User: The target is CheW from Halanaerobium, a positive regulator of the chemotaxis kinase CheA, and the binder is a nanobody.

Target sequence: MNNKTSKEKQEKYIIFTLAGKQFGVHIKQTREILSSKELTLVPESPDYIAGLIDLRGMVVPVVDLQLRLNITQEANSQPENSGVIIIVELDDLTAGMMVEEVKEIKELHQEEIAELPKLAQKIDRKYIAGVGRTEGAELLMLLDLKQVLSAEEMNQLQHLDKNIVS

Starting nanobody: EVQLVESGGGTVQPGGSLRLSCEVSGTIVSENTSGWDRQAPGKQRELVATIWASGFTVYADSVKGRFAISRDKDKNTVYLEMNNLKPEDTAVYYCDVEVREEDSGGRRTSWGQGTQVTVSS

Predicted structure:
């Protein structure tokens, strides 16, 4: 019985940083993680687009996640290795989410994950999948990267991708 | 069907090294996410290391700097090099591969039977 998958007991998260603060994303949302890569800048793209990358022949737009989530930089936060890219599939679009640094894997039981209270948040609730409780009594913000872009924004990115390829 | 066969476990003194191997059939390792989990007696199973198709690796904090996950495309094999082993590393180690199913869009994880690693003085 212990050999069987206990998917209902544990959820696995990748811990990353934005402006020196830690966030988590469910490991199943990540198709791939790329270490620093040169971005091709795209004039006239939305401000939250950091650029484009080539992923094995596929042109992938990269979202500056710190900018997209409007996260204010802390005085002590200093990115050492910018440009780590978490690849996410969004229905008909593959997109990269640029983060500051990927730290580790953390496992949380479902009972350690709570819903975000309605009144206590600076970050838009639609981006939040939940809040993880850690042993240090600190709360870990868990993001739903599939909710980071609206349907309108995904449509704009699809047109950008097609125009560049053609 | 995906099948995984782990090997390379054994007994080693503290400070020692081991290399675990995981031969995979039924899928291409370099196109999928692979990893290693472990479970010590009486403890919860924990993810130790993950390697993505890109070659990017992520580790649990408890093993960072001591363990290294890698793969060999030609042999379709995933490795875990374990250095500076400690008694708390004693566990059954399981290899896993997560395959994206094109028809349903879902993901399915396959595990091996595990290999015992014992670190004792």
């Amino acid at each position: 019985m212990n050999n069987k998958t206990s998917k209902e007991k544990q959820e696995k998260y990748i811990i990353f940083t934005l402006a020196g603060k830690q966030f988590g994303v469910h490991i199943k949302q990540t198709r791939e993680i790329l270490s620093s890569k040169e971005l091709t800048l795209v004039p006239e793209s939305p401000d939250y687009i950091a650029g484009l990358i080539d992923l094995r022949g596929m042109v992938v737009p990269v979202v500056d996640l710190q900018l997209r989530l409007n996260i204010t930089q802390e005085a002590n936060s200093q990115p050492e290795n910018s440009g780590v890219i978490i690849i996410v599939e969004l229905d008909d679009l593959t997109a990269g989410m640029m983060v500051e640094e990927v730290k580790e894997i953390k496992e949380l039981h479902q009972e350690e994950i709570a819903e975000l209270p309605k009144l206590a948040q600076k970050i838009d609730r639609k981006y939040i999948a939940g809040v993880g409780r850690t042993e240090g009594a600190e709360l870990l913000m868990l993001l739903d990267l599939k909710q980071v872009l609206s349907a309108e924004e995904m449509n704009q990115l699809q047109h950008l991708d097609k125009n560049i390829v053609s | 069907e995906v099948q995984l066969v782990e090997s390379g476990g054994g007994t080693v003194q503290p400070g020692g090294s081991l290399r675990l191997s995981c031969e995979v059939s039924g899928t291409i390792v370099s196109e999928n996410t692979s990893g290693w989990d472990r479970q010590a007696p009486g403890k919860q199973r924990e993810l130790v290391a993950t390697i993505w198709a890109s070659g990017f690796t992520v580790y649990a904090d408890s093993v960072k700097g001591r363990f290294a996950i890698s793969r060999d495309k030609d042999k379709n094999t995933v490795y875990l090099e374990m250095n500076n082993l400690k008694p708390e590393d004693t566990a059954v180690y399981y290899c896993d591969v997560e395959v994206r199913e094109e028809d349903s869009g879902g993901r399915r994880t396959s595990w091996g039977q595990g290999t015992q690693v014992t670190v004792s003085s």

Where does the nanobody sit?

Expert: It lies mainly across the target's strands, around Arg31 to Ser35 and Val102 to Glu107. CDR2 covers the middle, with framework residues and CDR3 alongside. Numbering is sequential along each chain rather than by an antibody scheme. Every structure, gain and loss described here is a computed estimate, not a measurement. Each trial is compared with the reference, the best design so far.

User: What happens with Ser54Thr and Phe56Tyr?

Expert: Both are in CDR2. Ser54 hydrogen-bonds to target Glu32 and the backbone of Ile33, while Phe56 rests against target Ile33, Ser35, Val84 and Val102. The calculation strongly disfavors the pair. No reliable pose emerges, so contacts cannot show whether the added methyl or the added hydroxyl is responsible.

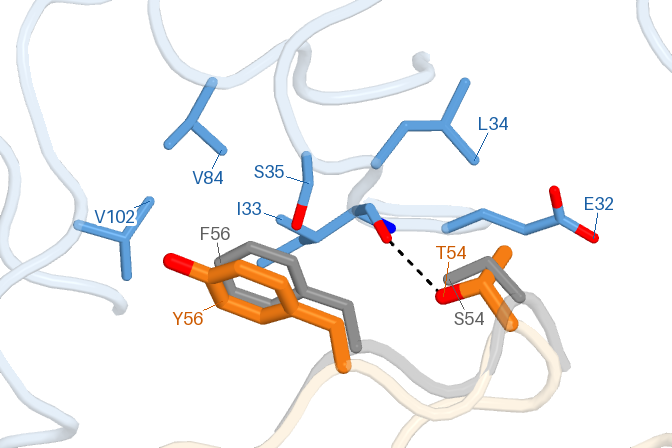
Ser54Thr and Phe56Tyr near target Glu32, Ile33 and Val84, with old side chains gray, new ones orange and target residues blue. Dashes in these pictures mark polar contacts in a single prediction; a bond that most other predictions lack is treated as absent in the text.

User: How about Ser54Arg, Phe56Ile and Arg107Phe?

Expert: The same CDR2 positions change, along with CDR3's Arg107, which lies against target Lys28 and hydrogen-bonds to the backbone of Lys28 and Thr30. This set is heavily disfavored, and the nanobody's placement becomes uncertain. A phenyl ring cannot make arginine's hydrogen bonds, but any of the edits could contribute.

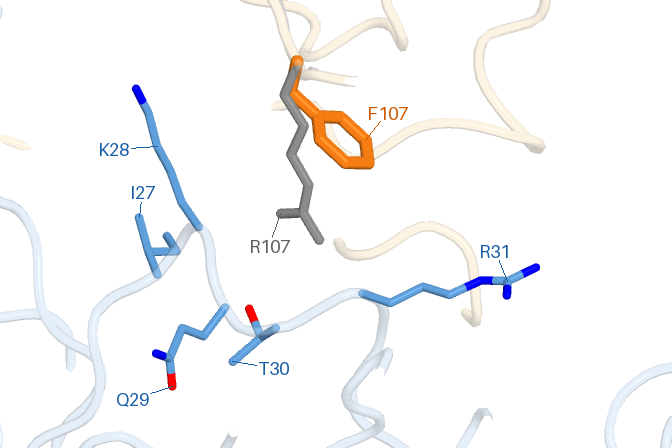
Arg107Phe overlaid on the reference pose, beside target Lys28 and Thr30.

User: And Phe56Trp, Arg100Val and Arg107Gly?

Expert: Phe56 covers the target's hydrophobic patch, Arg107 reaches its backbone, and CDR3's Arg100 forms a salt bridge with target Glu89. The calculation disfavors this by a wide margin and gives no dependable pose. Crowding by the larger ring and loss of the arginine contacts are both plausible causes.

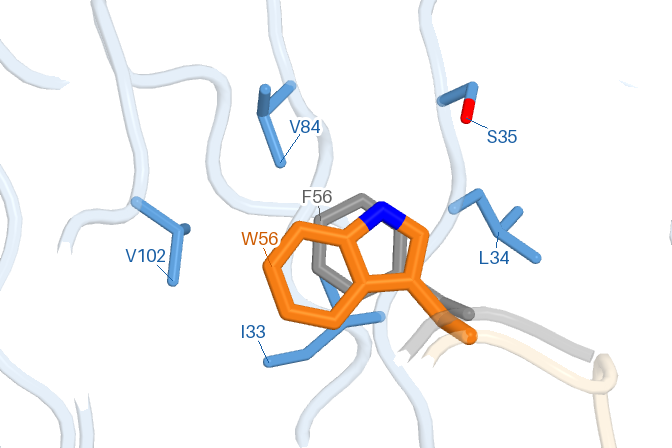
Phe56Trp beside target Ile33, Val84 and Val102.

User: What do Ser54Ile and Tyr59Asp do?

Expert: Ser54 bonds to the target's Glu32 and Ile33, and CDR2's Tyr59 pairs backbone to backbone with target Ile105. The variant is strongly disfavored, with no trustworthy placement. Aspartate could in principle keep a backbone bond, whereas isoleucine lacks serine's hydroxyl, but the effects are not separated.

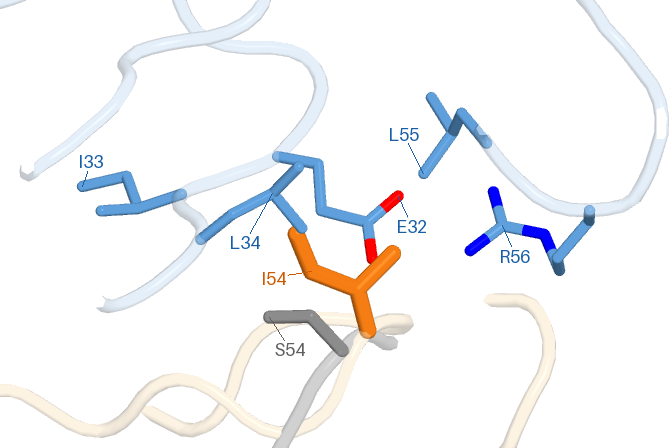
Ser54Ile overlaid on the reference pose, near target Glu32, Ile33 and Arg56.

User: What about Ser54Pro and Tyr59Leu?

Expert: These replace the same residues, bonded to target Glu32, Ile33 and Ile105. Again the calculation strongly disfavors the change, leaving the pose unresolved. Proline has neither a hydroxyl nor a backbone NH, so it may pair poorly with the target strand.

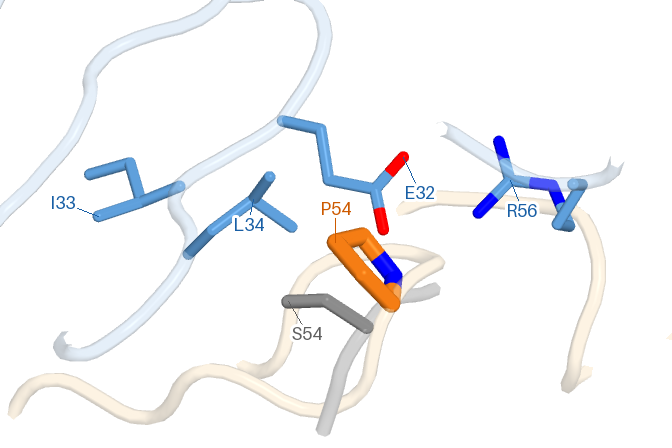
Ser54Pro overlaid on the reference pose, near target Glu32 and Ile33.

User: How do Phe56Ile and Glu98Arg fare?

Expert: Phe56 sits on the patch around target Val84, while Glu98 in CDR3 has no lasting target contact. The pair is sharply disfavored and cannot be placed reliably. Isoleucine may cover the patch less well than a flat ring, though the charge reversal could also disturb CDR3.

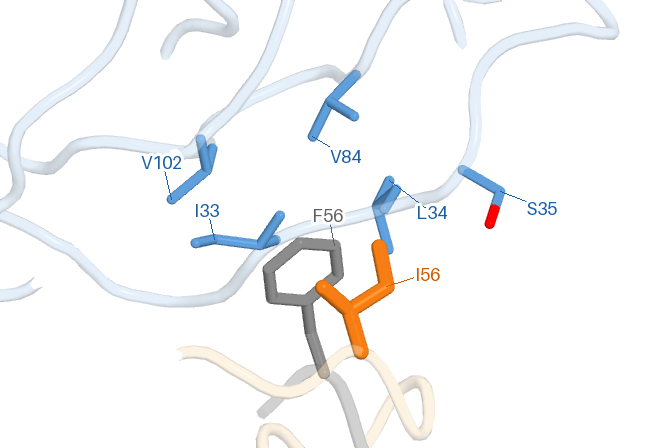
Phe56Ile beside target Ile33, Val84 and Val102.

User: What comes of Arg100Trp and Gly105His?

Expert: Arg100 has its salt bridge to target Glu89, and Gly105, also in CDR3, has no regular partner. The calculation favors this variant, which becomes the reference. Trp100 lies against target Arg31 and Glu89, and His105 grazes Glu89. Binder Glu102 gains a salt bridge to target Arg31 and binder Trp111 meets target Lys4, while binder Gln44 loses its hydrogen bond to target His109. A broad ring covering long charged side chains may offer more than an exposed salt bridge, though neither edit is tested alone.

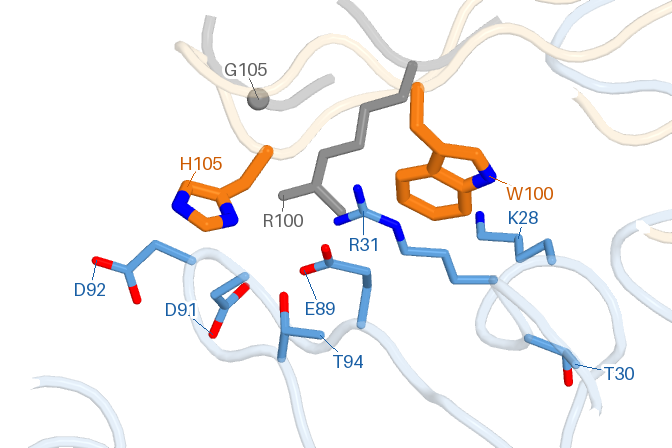
Arg100Trp and Gly105His near target Arg31 and Glu89, with the old binder overlaid on the new pose.

User: What about Ser54Asn with Tyr59Met?

Expert: Ser54 still hydrogen-bonds to target Glu32 and Ile33, and Tyr59 to the backbone of target Ile105. These edits are strongly disfavored, and no clear pose remains to explain why. Asparagine is polar, but may be too long to reproduce serine's geometry.

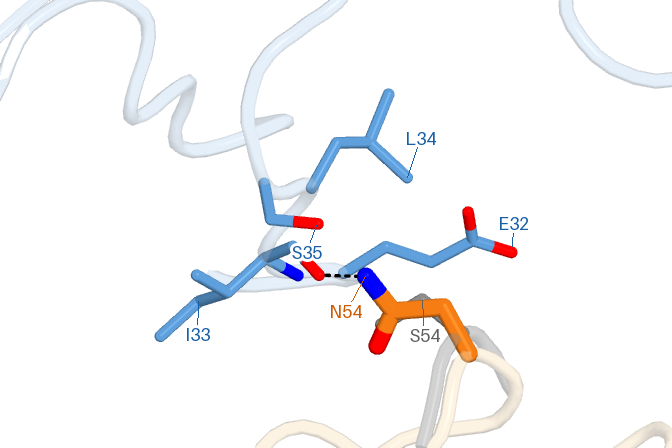
Ser54Asn alongside target Glu32 to Ser35.

User: And Phe56Leu with Thr109Asn?

Expert: Phe56 contacts target Ile33, Ser35, Val84 and Val102, whereas CDR3's Thr109 has no consistent contact. The calculation heavily disfavors the combination and settles on no pose. Losing the ring is the likelier cause, although an indirect effect through CDR3 is possible.

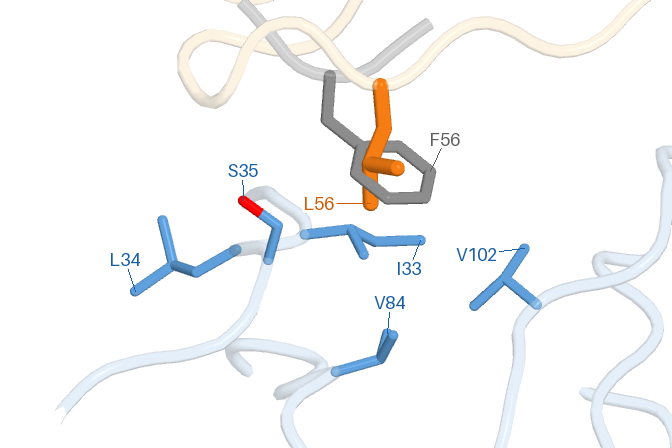
Phe56Leu beside target Ile33, Ser35, Val84 and Val102.

User: What does Glu101Pro do alone?

Expert: Glu101 follows Trp100 in CDR3 and makes no stable target contact. The edit is favored and joins the reference. Pro101 has no stable contact either, and the links from binder Glu102 to target Arg31 and binder Trp111 to target Lys4 disappear. Contacts therefore do not explain the gain. Proline may stiffen the loop in a useful shape, or removing a negative charge may help.

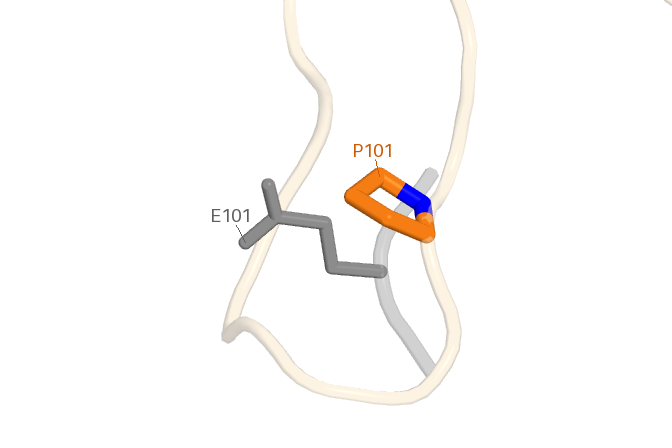
Glu101Pro, with no target residue near enough to draw.

User: How about Val99Arg, Trp100Tyr and Pro101Asp?

Expert: Of these CDR3 residues, only Trp100 steadily touches the target, at Arg31 and Glu89. The calculation disfavors the set. Tyr100 keeps both contacts and adds a hydrogen bond to Glu89, its edited neighbors stay unengaged, and binder Arg107 no longer rests on target Lys28. The smaller ring or an altered loop may cost more than the new bond provides.

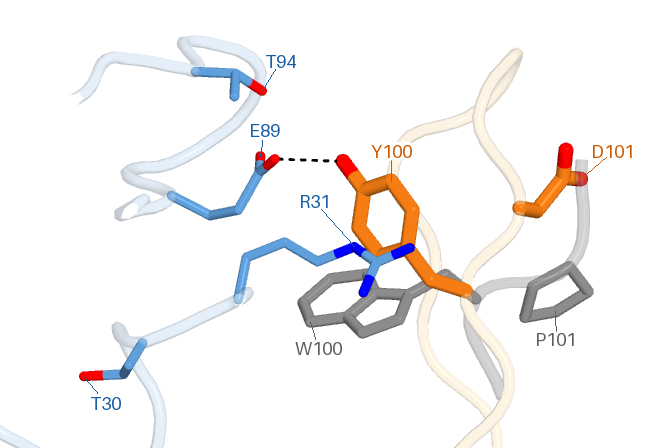
Trp100Tyr and Pro101Asp near target Arg31 and Glu89.

User: What happens with Ser54Leu by itself?

Expert: Ser54's hydroxyl bonds to target Glu32 and the backbone of Ile33. Replacing it is strongly disfavored. Leu54 leans on Glu32 and bonds to it through its own backbone, and binder Trp52 gains contact with target Ile27, but the hydroxyl's bonds are gone. This trial isolates the position and suggests that serine's small size and hydroxyl matter, consistent with the earlier variants there.

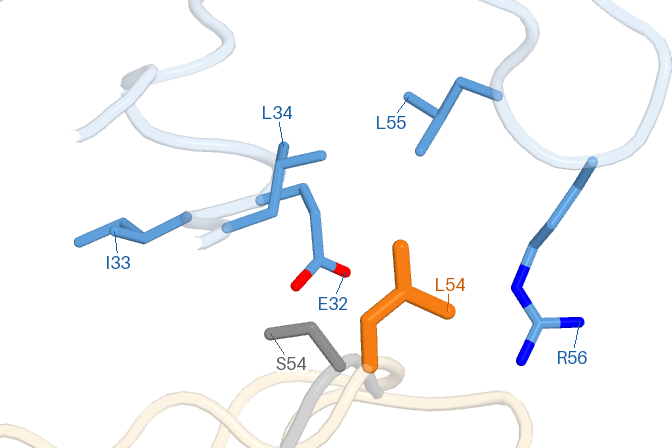
Ser54Leu near target Glu32, Ile33 and Arg56.

User: And Thr50Ser, Ala53Pro and Ser54Ala?

Expert: In CDR2, Thr50 brushes target Ile27 and Ile105, Ala53 lightly touches target Glu32 and Arg56, and Ser54 makes its hydroxyl bonds. By a large margin, the calculation disfavors the variant. Ser50 just reaches Ile105, Pro53 presses on Glu32, and Ala54 has only a backbone bond to Glu32. The pose shifts, and binder Tyr59 loses its backbone pairing with target Ile105. Small size alone seems insufficient at position 54, though proline may also reshape the loop.

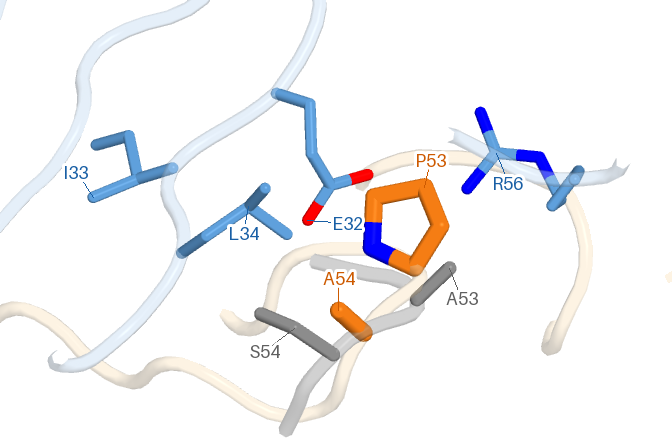
Ala53Pro and Ser54Ala near target Glu32, Ile33 and Arg56.

User: What about Trp52Phe, Glu98Thr and His105Gly?

Expert: CDR2's Trp52 lies against target Ile14, Thr30, Glu32 and Ile33, while Glu98 and His105 have no persistent contacts. The set is favored by the calculation, and all three edits carry forward. Phe52 trades Ile14 for target Arg31, Thr98 stays unengaged, and the restored Gly105 skims target Glu89. A close approach of like charges, binder Glu46 and target Glu107, also disappears. Better ring fit or less repulsion could explain the gain, but no single edit can be credited.

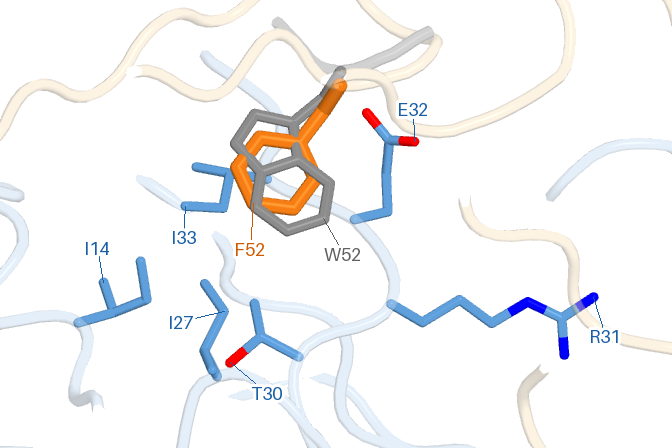
Trp52Phe beside target Ile14 and Thr30 to Ile33.

User: How do Val58Leu and Arg107Asp fare?

Expert: CDR2's Val58 nestles against target Val102, Glu104 and Ile105, and Arg107 against target Lys28. The calculation disfavors the pair. Leu58 gains target Ile14 and Ile33 but leaves Glu104, and Asp107 hardly reaches Lys28 despite their opposite charges. Aspartate may be too short, or leucine too bulky.

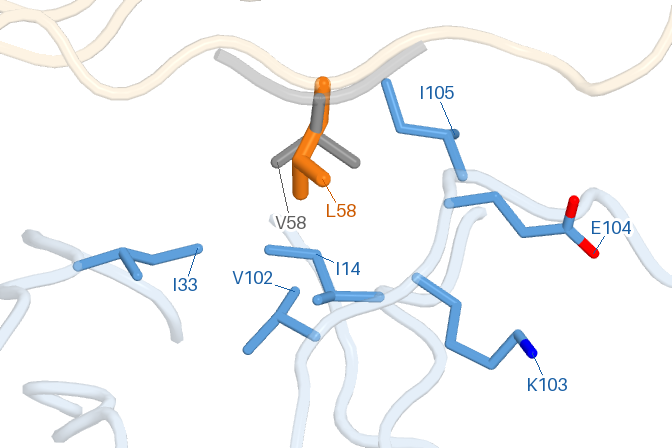
Val58Leu among target Ile14, Ile33, Val102 and Ile105.

User: What do Thr33Arg, Phe52Tyr and Val58Pro do?

Expert: Binder Thr33, in CDR1, only grazes target Arg31. Phe52 spans target Thr30 to Ile33, and Val58 meets target Val102, Glu104 and Ile105. This combination is disfavored. Arg33 hydrogen-bonds to target Ile27 and Thr30, and Tyr52 adds a bond to Thr30, but Pro58 touches only target Ile14 and Ile105. The new bonds may not repay the cost of burying polar groups, or proline may strain the strand.

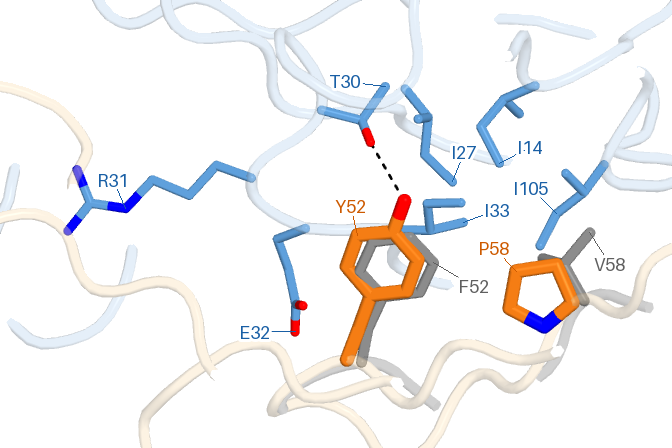
Phe52Tyr and Val58Pro near target Ile14, Thr30 and Ile105.

User: And Phe52Trp, Trp100Tyr and Pro101Asp?

Expert: Phe52 covers target Thr30 to Ile33, Trp100 covers target Arg31 and Glu89, and Pro101 has no steady partner. The calculation disfavors these edits. Trp52 regains target Ile14 at the expense of Arg31, Tyr100 keeps tryptophan's partners, and Asp101 finds none. Tyr100 and Asp101 appear together in an earlier disfavored variant too, which casts suspicion on that pair without separating its members.

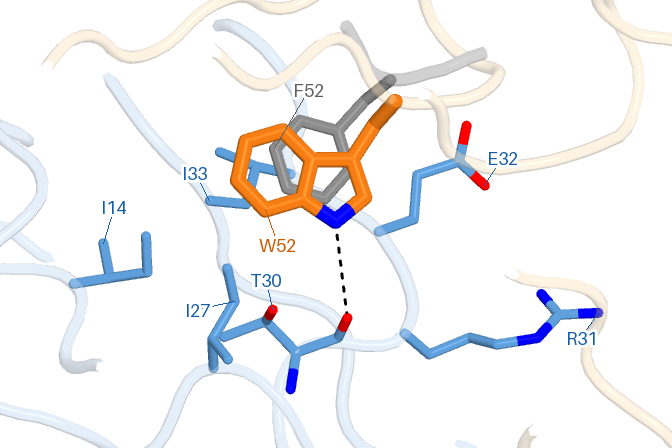
Phe52Trp beside target Ile14 and Thr30 to Ile33.

User: Which design comes out best overall?

Expert: It is the reference carrying Trp52Phe, Glu98Thr, Arg100Trp and Glu101Pro, with position 105 back at glycine. The calculation strongly favors it over the start and predicts its interface with confidence.

Final nanobody: EVQLVESGGGTVQPGGSLRLSCEVSGTIVSENTSGWDRQAPGKQRELVATIFASGFTVYADSVKGRFAISRDKDKNTVYLEMNNLKPEDTAVYYCDVTVWPEDSGGRRTSWGQGTQVTVSS

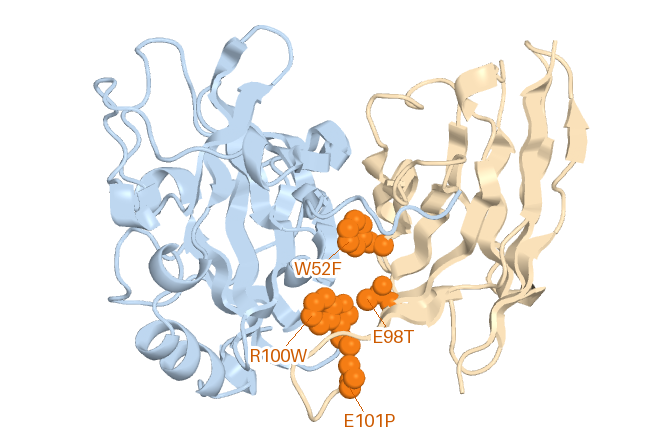
The whole final complex, with the target pale blue, the binder pale orange and side chains that differ from the start as orange spheres.

User: What does this target want from a binder?

Expert: The predictions favor a CDR2 fitted closely to the target's strands. The clearest case is binder Ser54, whose small side chain hydrogen-bonds to target Glu32 and the Ile33 backbone. Binder Phe56 covers target Ile33, Val84 and Val102, and every variant replacing it is strongly disfavored, though always alongside other edits. Binder Phe52 lays a ring over target Thr30 to Ile33, while compact Val58 and the backbone of Tyr59 engage the strand around target Ile105. Framework Leu47 and Lys64 add packing and polar contacts along that strand, but are untested.

In CDR3, the predictions favor designs with a broad aromatic at position 100 against target Arg31 and Glu89, proline at 101, and the long Arg107 reaching target Lys28. They argue against replacing Ser54 or Phe56, even with similar residues, and against giving up existing packing for extra hydrogen bonds or a seemingly complementary charge.